# Minibinder variants against D,D-heptose 1,7-bisphosphate phosphatase

The target is D,D-heptose 1,7-bisphosphate phosphatase.

Target sequence: MGEMQAVFIDRDGTLGGTGHFIHPRDFTLYPRALEAIALLKGSGLRIFAFTNQHRIARGEAAIEEFEEQFRTYGFDQAYICPHSSEAGCACRKPGIGMLLQAAAEHGLDLARCAVIGDVGDTDMIAAHRAGALKILVRTGWGEGSLTEFKHRWPDIEPDYIAAEIWEAARYLINR

Starting binder sequence: GPERIRRSVDRALREAVPQLADRIDAFIAALEQAPLKDYKRIGEDFYDEVMANAKLTPEQKKKFNHVMWIFFRLVESQ

The two are predicted to dock like this:
Amino acid sequence: MGEMQAVFIDRDGTLGGTGHFIHPRDFTLYPRALEAIALLKGSGLRIFAFTNQHRIARGEAAIEEFEEQFRTYGFDQAYICPHSSEAGCACRKPGIGMLLQAAAEHGLDLARCAVIGDVGDTDMIAAHRAGALKILVRTGWGEGSLTEFKHRWPDIEPDYIAAEIWEAARYLINR
Amino acid sequence: GPERIRRSVDRALREAVPQLADRIDAFIAALEQAPLKDYKRIGEDFYDEVMANAKLTPEQKKKFNHVMWIFFRLVESQ
């Protein structure tokens, strides 16, 4: 990969938490998650969140709470799908609407971007569709994505499989 | 189908967190009374209540997280 432009990072199961929804006020980062973000920023990458957060549609959290959370972590911008899974929206992963929006807003070539996530049939499918580098982390649902549910994304392989976000960041800056 | 999903999660929960039998009973009963389209919401309410209020060891939390992840994936694939 020549000049990498940006990295898109999922929240639940990738940066912290359990992989299930956790309200921003209760969300706990994995060890070295902030260090990983700092390493990526120090290498010149733009850092974007991209996350499905259907609980916003249920009134259980406000989009601004997620945006502030990511700003505090040092992200350049957050792309958040607030819709229910039944809404048929363009933004919810494995759709690439959030990636396309970011590319338009920041002048990105998605083929020169990476996606880091823990879910094969959302994060890795979205990355594959966008032509982005595919980094799967084993935290959250990563192990399950590679084992019990590999059949949900059978023709796609991650470009790299990291134990967790710190290793993913190290891989990205050293390639 | 719905019955297979209920039996699967019922068995797995009792193996993972047997001390939550009463909560598991209530969860399964709620699923039995609901259409499949409500299973995701019912499961999320159950998950939130357990994680907020039940005392689980770290190992039981991991098992519980895994069991519920399987449940949600099965529901989604219906």

All structures and outcomes here are predicted by a model, and none has been checked by experiment.

## Candidate 1: I70→K and R73→E

With I70→K and R73→E, the binder is predicted to bind far worse than the start, which remains the working design. In the start, both residues lie on helix 4 against target F149, and R73 forms a salt bridge with target D121. The candidate has no reliable placement. A glutamate at 73 would probably repel D121, though the new charge beside F149 may also contribute.

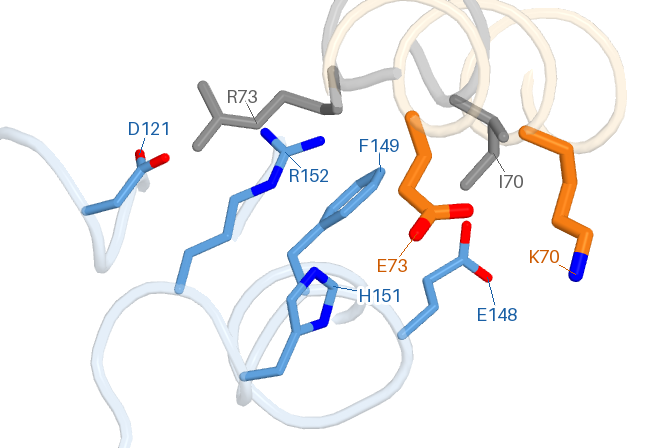
R73→E and I70→K, with old side chains in gray, new ones in orange, and target residues including D121, F149 and R152 in blue. The close-ups each come from a single predicted structure, whose polar contacts are dashed; the description keeps to bonds found in a majority of the models.

## Candidate 2: E44→K and N65→S

E44→K with N65→S makes binding much less likely, by the model, and neither edit is kept. Binder E44, on helix 3, hydrogen-bonds to target H54 and pairs with target R55 and R58. Binder N65, on helix 4, rests on target T18 and H20, with a backbone hydrogen bond to the latter. The model cannot settle on a bound arrangement. Lysine plausibly repels the arginines, while serine may be too short to replace asparagine.

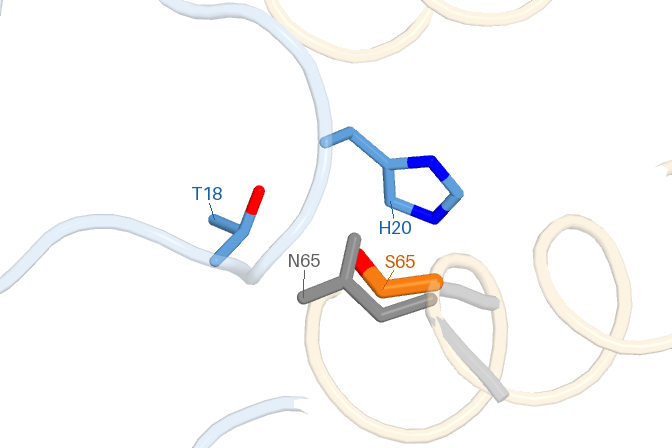
N65→S beside target T18 and H20, with the candidate laid onto the working design's pose.

## Candidate 3: I70→V and S77→D

The candidate carrying I70→V and S77→D is predicted to bind better and becomes the working design. Valine preserves the isoleucine's contact with target F149. Binder S77 only grazes target R152, whereas D77 forms a salt bridge with it. Binder W69 also trades target G144 for H20 and V119, and binder R73 settles against R152. The added charge pair is a plausible cause, but the two edits are not tried separately.

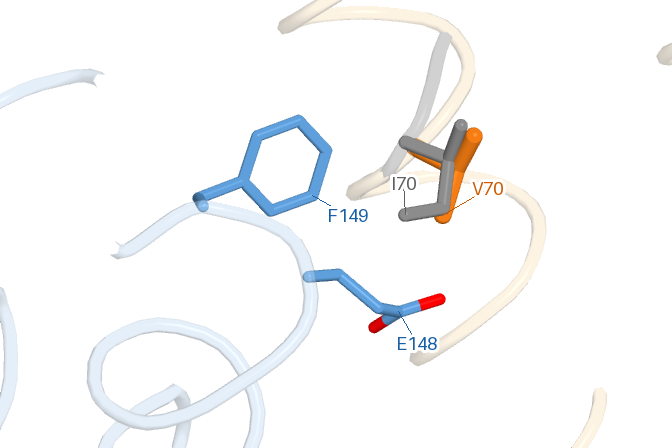
I70→V next to target E148 and F149.

## Candidate 4: Q19→G and E76→M

Q19→G and E76→M together make the design more likely to bind, by the model, and both carry forward. Binder position 19 sits in a loop and has no lasting target contact before or after. On helix 4, methionine gives up the salt bridge from E76 to target R152, and binder R73 stops packing against that arginine. The contacts do not explain the improvement.

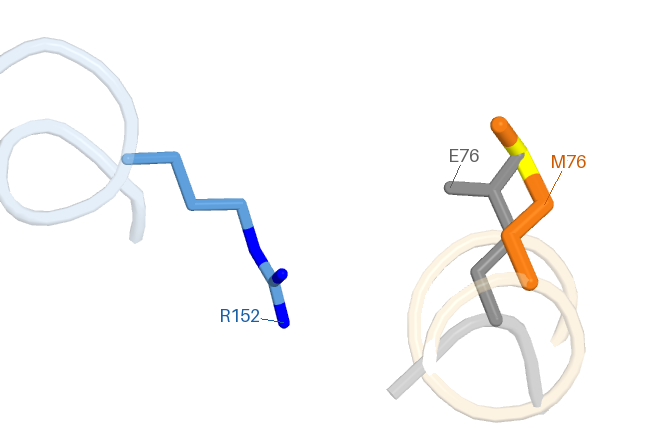
E76→M near target R152.

## Candidate 5: Y47→Q and N65→F

Predicted binding is far worse after Y47→Q and N65→F, so the working design stands. Binder Y47, on helix 3, hydrogen-bonds to target T18 and leans on H20, the same loop residues that binder N65 touches. In the candidate the binder shifts: Q47 bonds to the backbone of target F21, F65 lies against target I22 and D26, and binder K40 and E44 lose their packing and hydrogen bond with target H54. The original pair may help hold the binder in register.

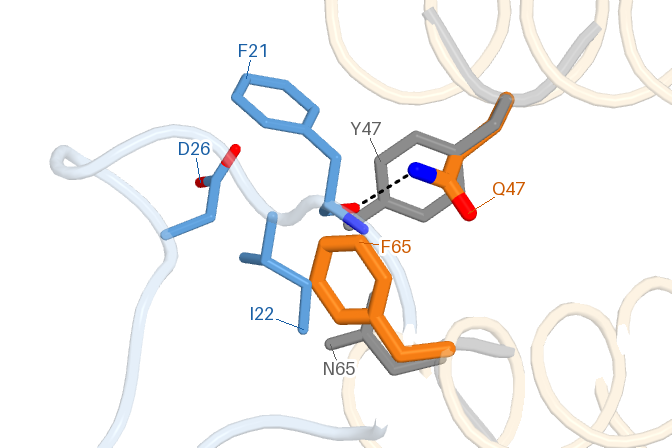
N65→F and Y47→Q near target F21, I22 and D26, with the old binder laid onto the new pose.

## Candidate 6: E44→G and Y47→F

Combining E44→G with Y47→F leaves the binder far less likely to bind, by the model, and both edits are dropped. No dependable complex emerges. Glycine removes the carboxylate that engages target H54, R55 and R58, and may loosen helix 3. Phenylalanine keeps the ring but lacks the hydroxyl for bonding to target T18. Either loss could matter.

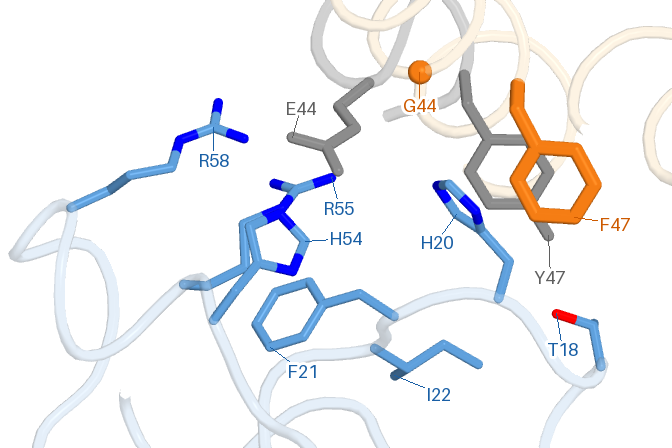
Y47→F and E44→G among target residues including T18, H20, H54, R55 and R58.

## Candidate 7: E44→Q and M51→L

A binder with E44→Q and M51→L is predicted to bind much worse and is set aside. Its position on the target is uncertain. Binder M51, on helix 3, only brushes target T18 in the working design. Glutamine has roughly the shape of E44 but cannot form its salt bridges with target R55 and R58. This suggests that the charge matters, although an effect of leucine cannot be excluded.

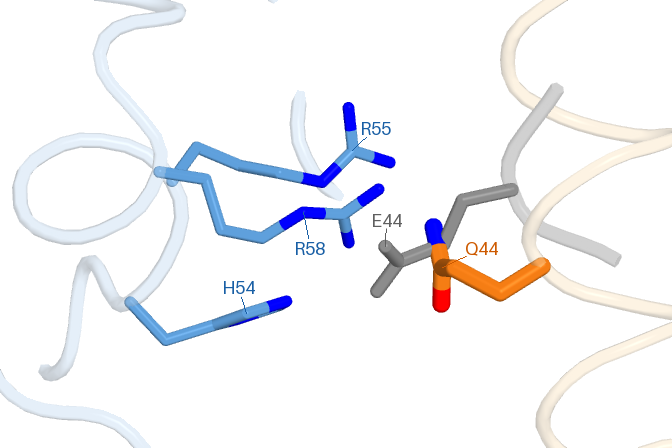
E44→Q beside target H54, R55 and R58.

## Candidate 8: D45→A and V70→K

D45→A plus V70→K lowers the modelled likelihood of binding, and the working design is unchanged. Alanine removes a glancing contact between binder D45 and target R58. Binder K70 still lies against target F149 and adds a salt bridge to target E148. That bridge may fail to repay the cost of placing a charge beside an aromatic ring, or of losing an acid near R58.

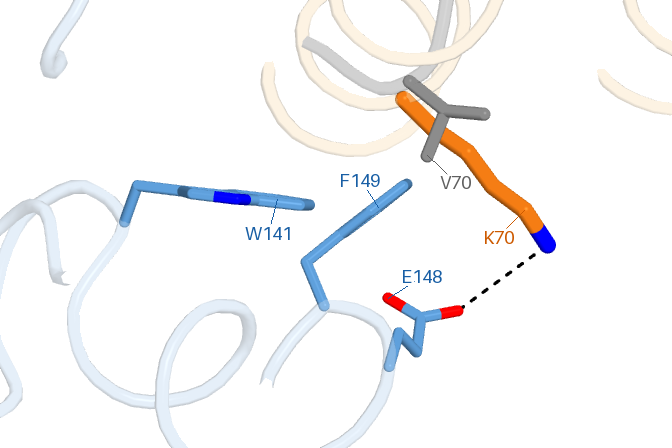
V70→K with target W141, E148 and F149.

## Candidate 9: H66→F and D77→E

The model predicts far worse binding for H66→F with D77→E, and neither is retained. On helix 4, H66 hydrogen-bonds to target E148, while F66 simply rests against target W141 and E148. Binder E77 touches target R152 but lacks the salt bridge made by the shorter aspartate. Both edits exchange a polar interaction for packing, which may account for the decline.

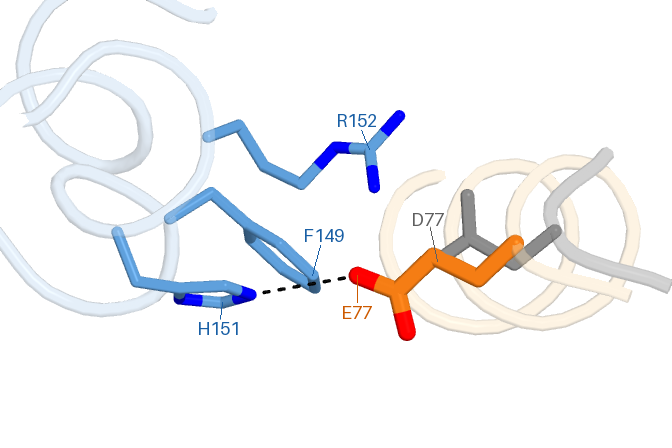
D77→E near target F149, H151 and R152.

## Candidate 10: K40→R and E44→M

With K40→R and E44→M, binding is much less likely, by the model, and the candidate is discarded. In the working design, binder K40 lies against target H54, close to the like-charged target R92. The edited binder cannot be placed with confidence. Arginine keeps the positive charge at 40, whereas methionine offers target R55 and R58 no acid, consistent with the earlier candidates lacking E44.

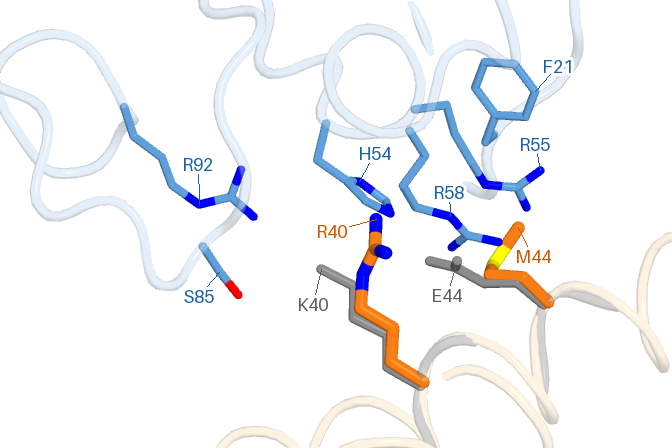
K40→R and E44→M near target H54, R55, R58 and R92, with the candidate laid onto the working design's pose.

## Candidate 11: R41→G and D45→S

The pair R41→G and D45→S gives a design predicted to bind worse, which is not adopted. Both helix 3 positions face target R58, with R41 packed against it and D45 touching it lightly. Afterwards G41 hardly reaches it and S45 has no persistent contact. Thinner coverage of R58, or a helix made less stable by glycine, could be responsible.

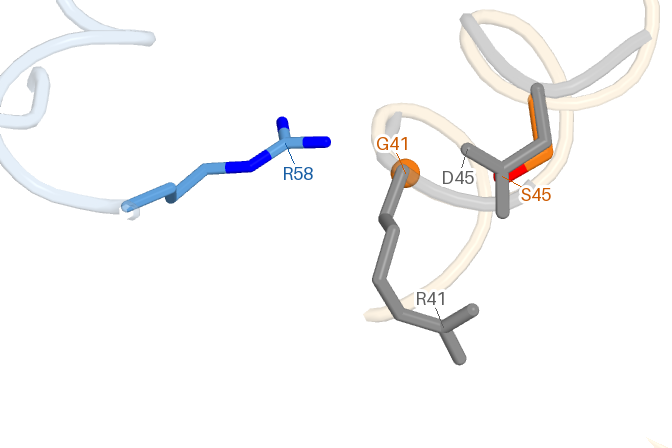
R41→G and D45→S beside target R58.

## Candidate 12: R41→E and N65→H

After R41→E and N65→H, the design is far less likely to bind, by the model, so neither edit carries forward. The original residues meet target R58 and the target's T18 and H20 loop, respectively, but the new contacts cannot be read reliably. An acid near R58 looks reasonable on charge alone, so a poor fit of the larger histidine is a possible, unproven cause.

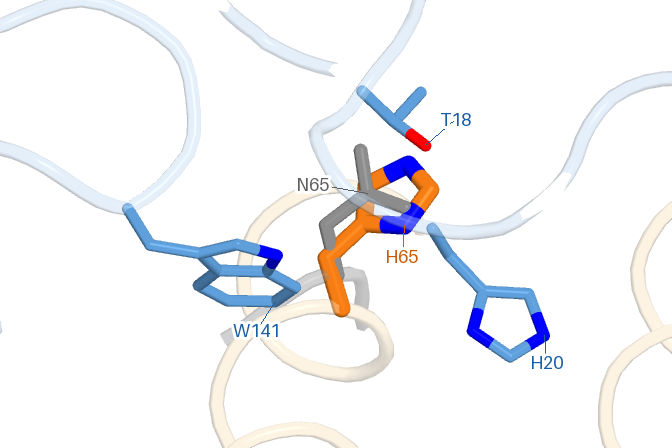
N65→H with target T18, H20 and W141.

## Candidate 13: F72→H and M76→E

F72→H and M76→E yield better predicted binding, and this candidate becomes the working design. On helix 4, H72 only skims target H20, against which F72 packs. Binder E76 regains its salt bridge with target R152, and binder R73 again lies against that arginine. The bridge may help, but candidate 4 improves while losing it, so the gain cannot be assigned to E76 alone.

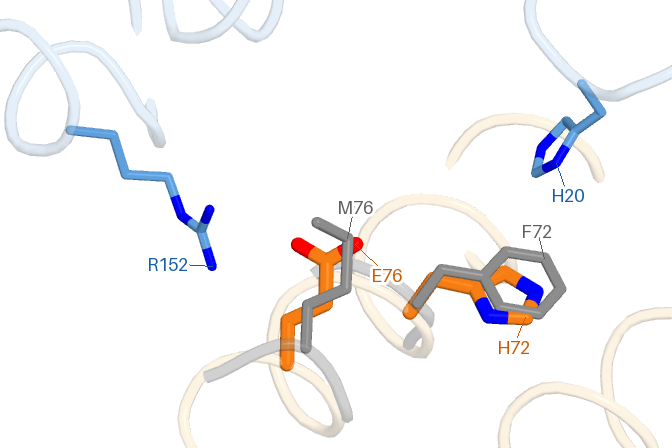
M76→E and F72→H with target H20 and R152.

## Candidate 14: Y47→F and E76→Q

Introducing Y47→F and E76→Q makes predicted binding far worse, and the working design stays. Binder F47 keeps its contact with target H20 but loses the hydrogen bond to T18. Binder Q76 hydrogen-bonds to target R152 in place of a salt bridge, and binder D45 now sits near the like-charged target E60. Since candidate 4 tolerates losing the charge at 76, the missing tyrosine hydroxyl seems the likelier cause.

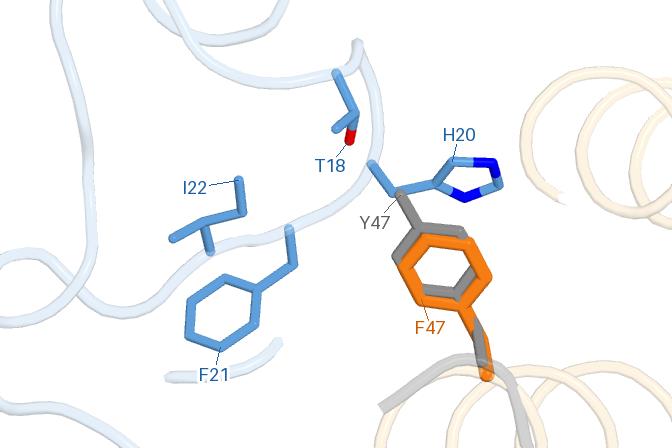
Y47→F beside target T18, H20, F21 and I22.

## Candidate 15: D48→Y and N65→L

By the model, D48→Y with N65→L is much less likely to bind, and both edits are left out. No convincing bound structure is found. Tyrosine cannot replace the salt bridge from binder D48, on helix 3, to target R55. Leucine is close to asparagine in size but nonpolar, and may suit target T18 and H20 poorly. Their separate effects are unknown.

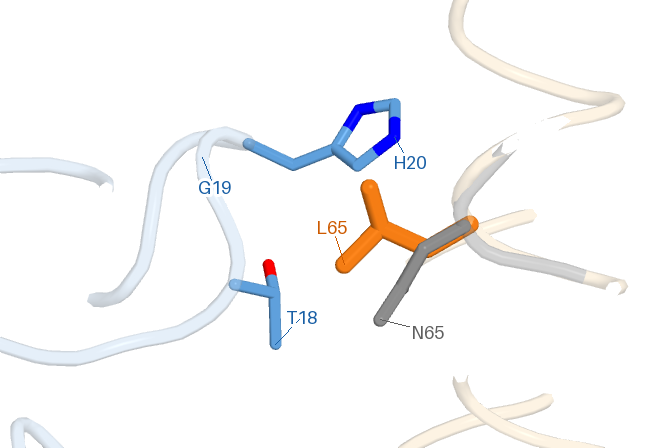
N65→L near target T18, G19 and H20, with the candidate laid onto the working design's pose.

## The best design

Candidate 13 is the best overall and is predicted to bind far better than the start, with a confidently modelled interface. It carries Q19→G, I70→V, F72→H and S77→D, and position 76 is back to its starting glutamate.

Final binder sequence: GPERIRRSVDRALREAVPGLADRIDAFIAALEQAPLKDYKRIGEDFYDEVMANAKLTPEQKKKFNHVMWVFHRLVEDQ

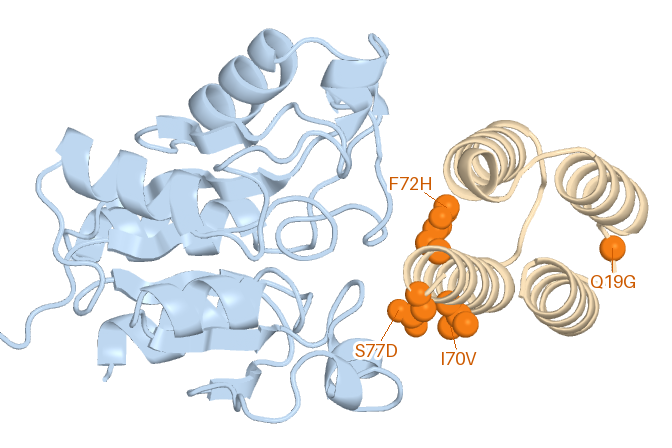
The final complex, with the target in pale blue, the binder in pale orange and side chains that differ from the start as orange spheres.

## What this target wants from a binder

Every candidate pairs two edits, so preferences at single positions are inferences. On binder helix 3, the predictions favor acids facing target R55 and R58: above all E44, supported by D45 and D48. At the target's T18 and H20 loop, they favor binder Y47, with both ring and hydroxyl, and the compact amide of N65 from helix 4.

Further along helix 4, the favored design has H66 hydrogen-bonding to target E148, a small hydrophobic V70 against target F149, and a positive R73 paired with target D121. Binder W69, which is never varied, covers target H20, V119 and W141. Binder D77 and E76 pair with target R152, though the evidence for E76 is mixed.

The predictions argue against neutralizing or reversing the charge at binder position 44, replacing Y47 or N65, and putting lysine at 70 or an acid at 73. Even conservative edits deserve caution, since E44→Q, Y47→F and D77→E each appear only in candidates predicted to bind far worse.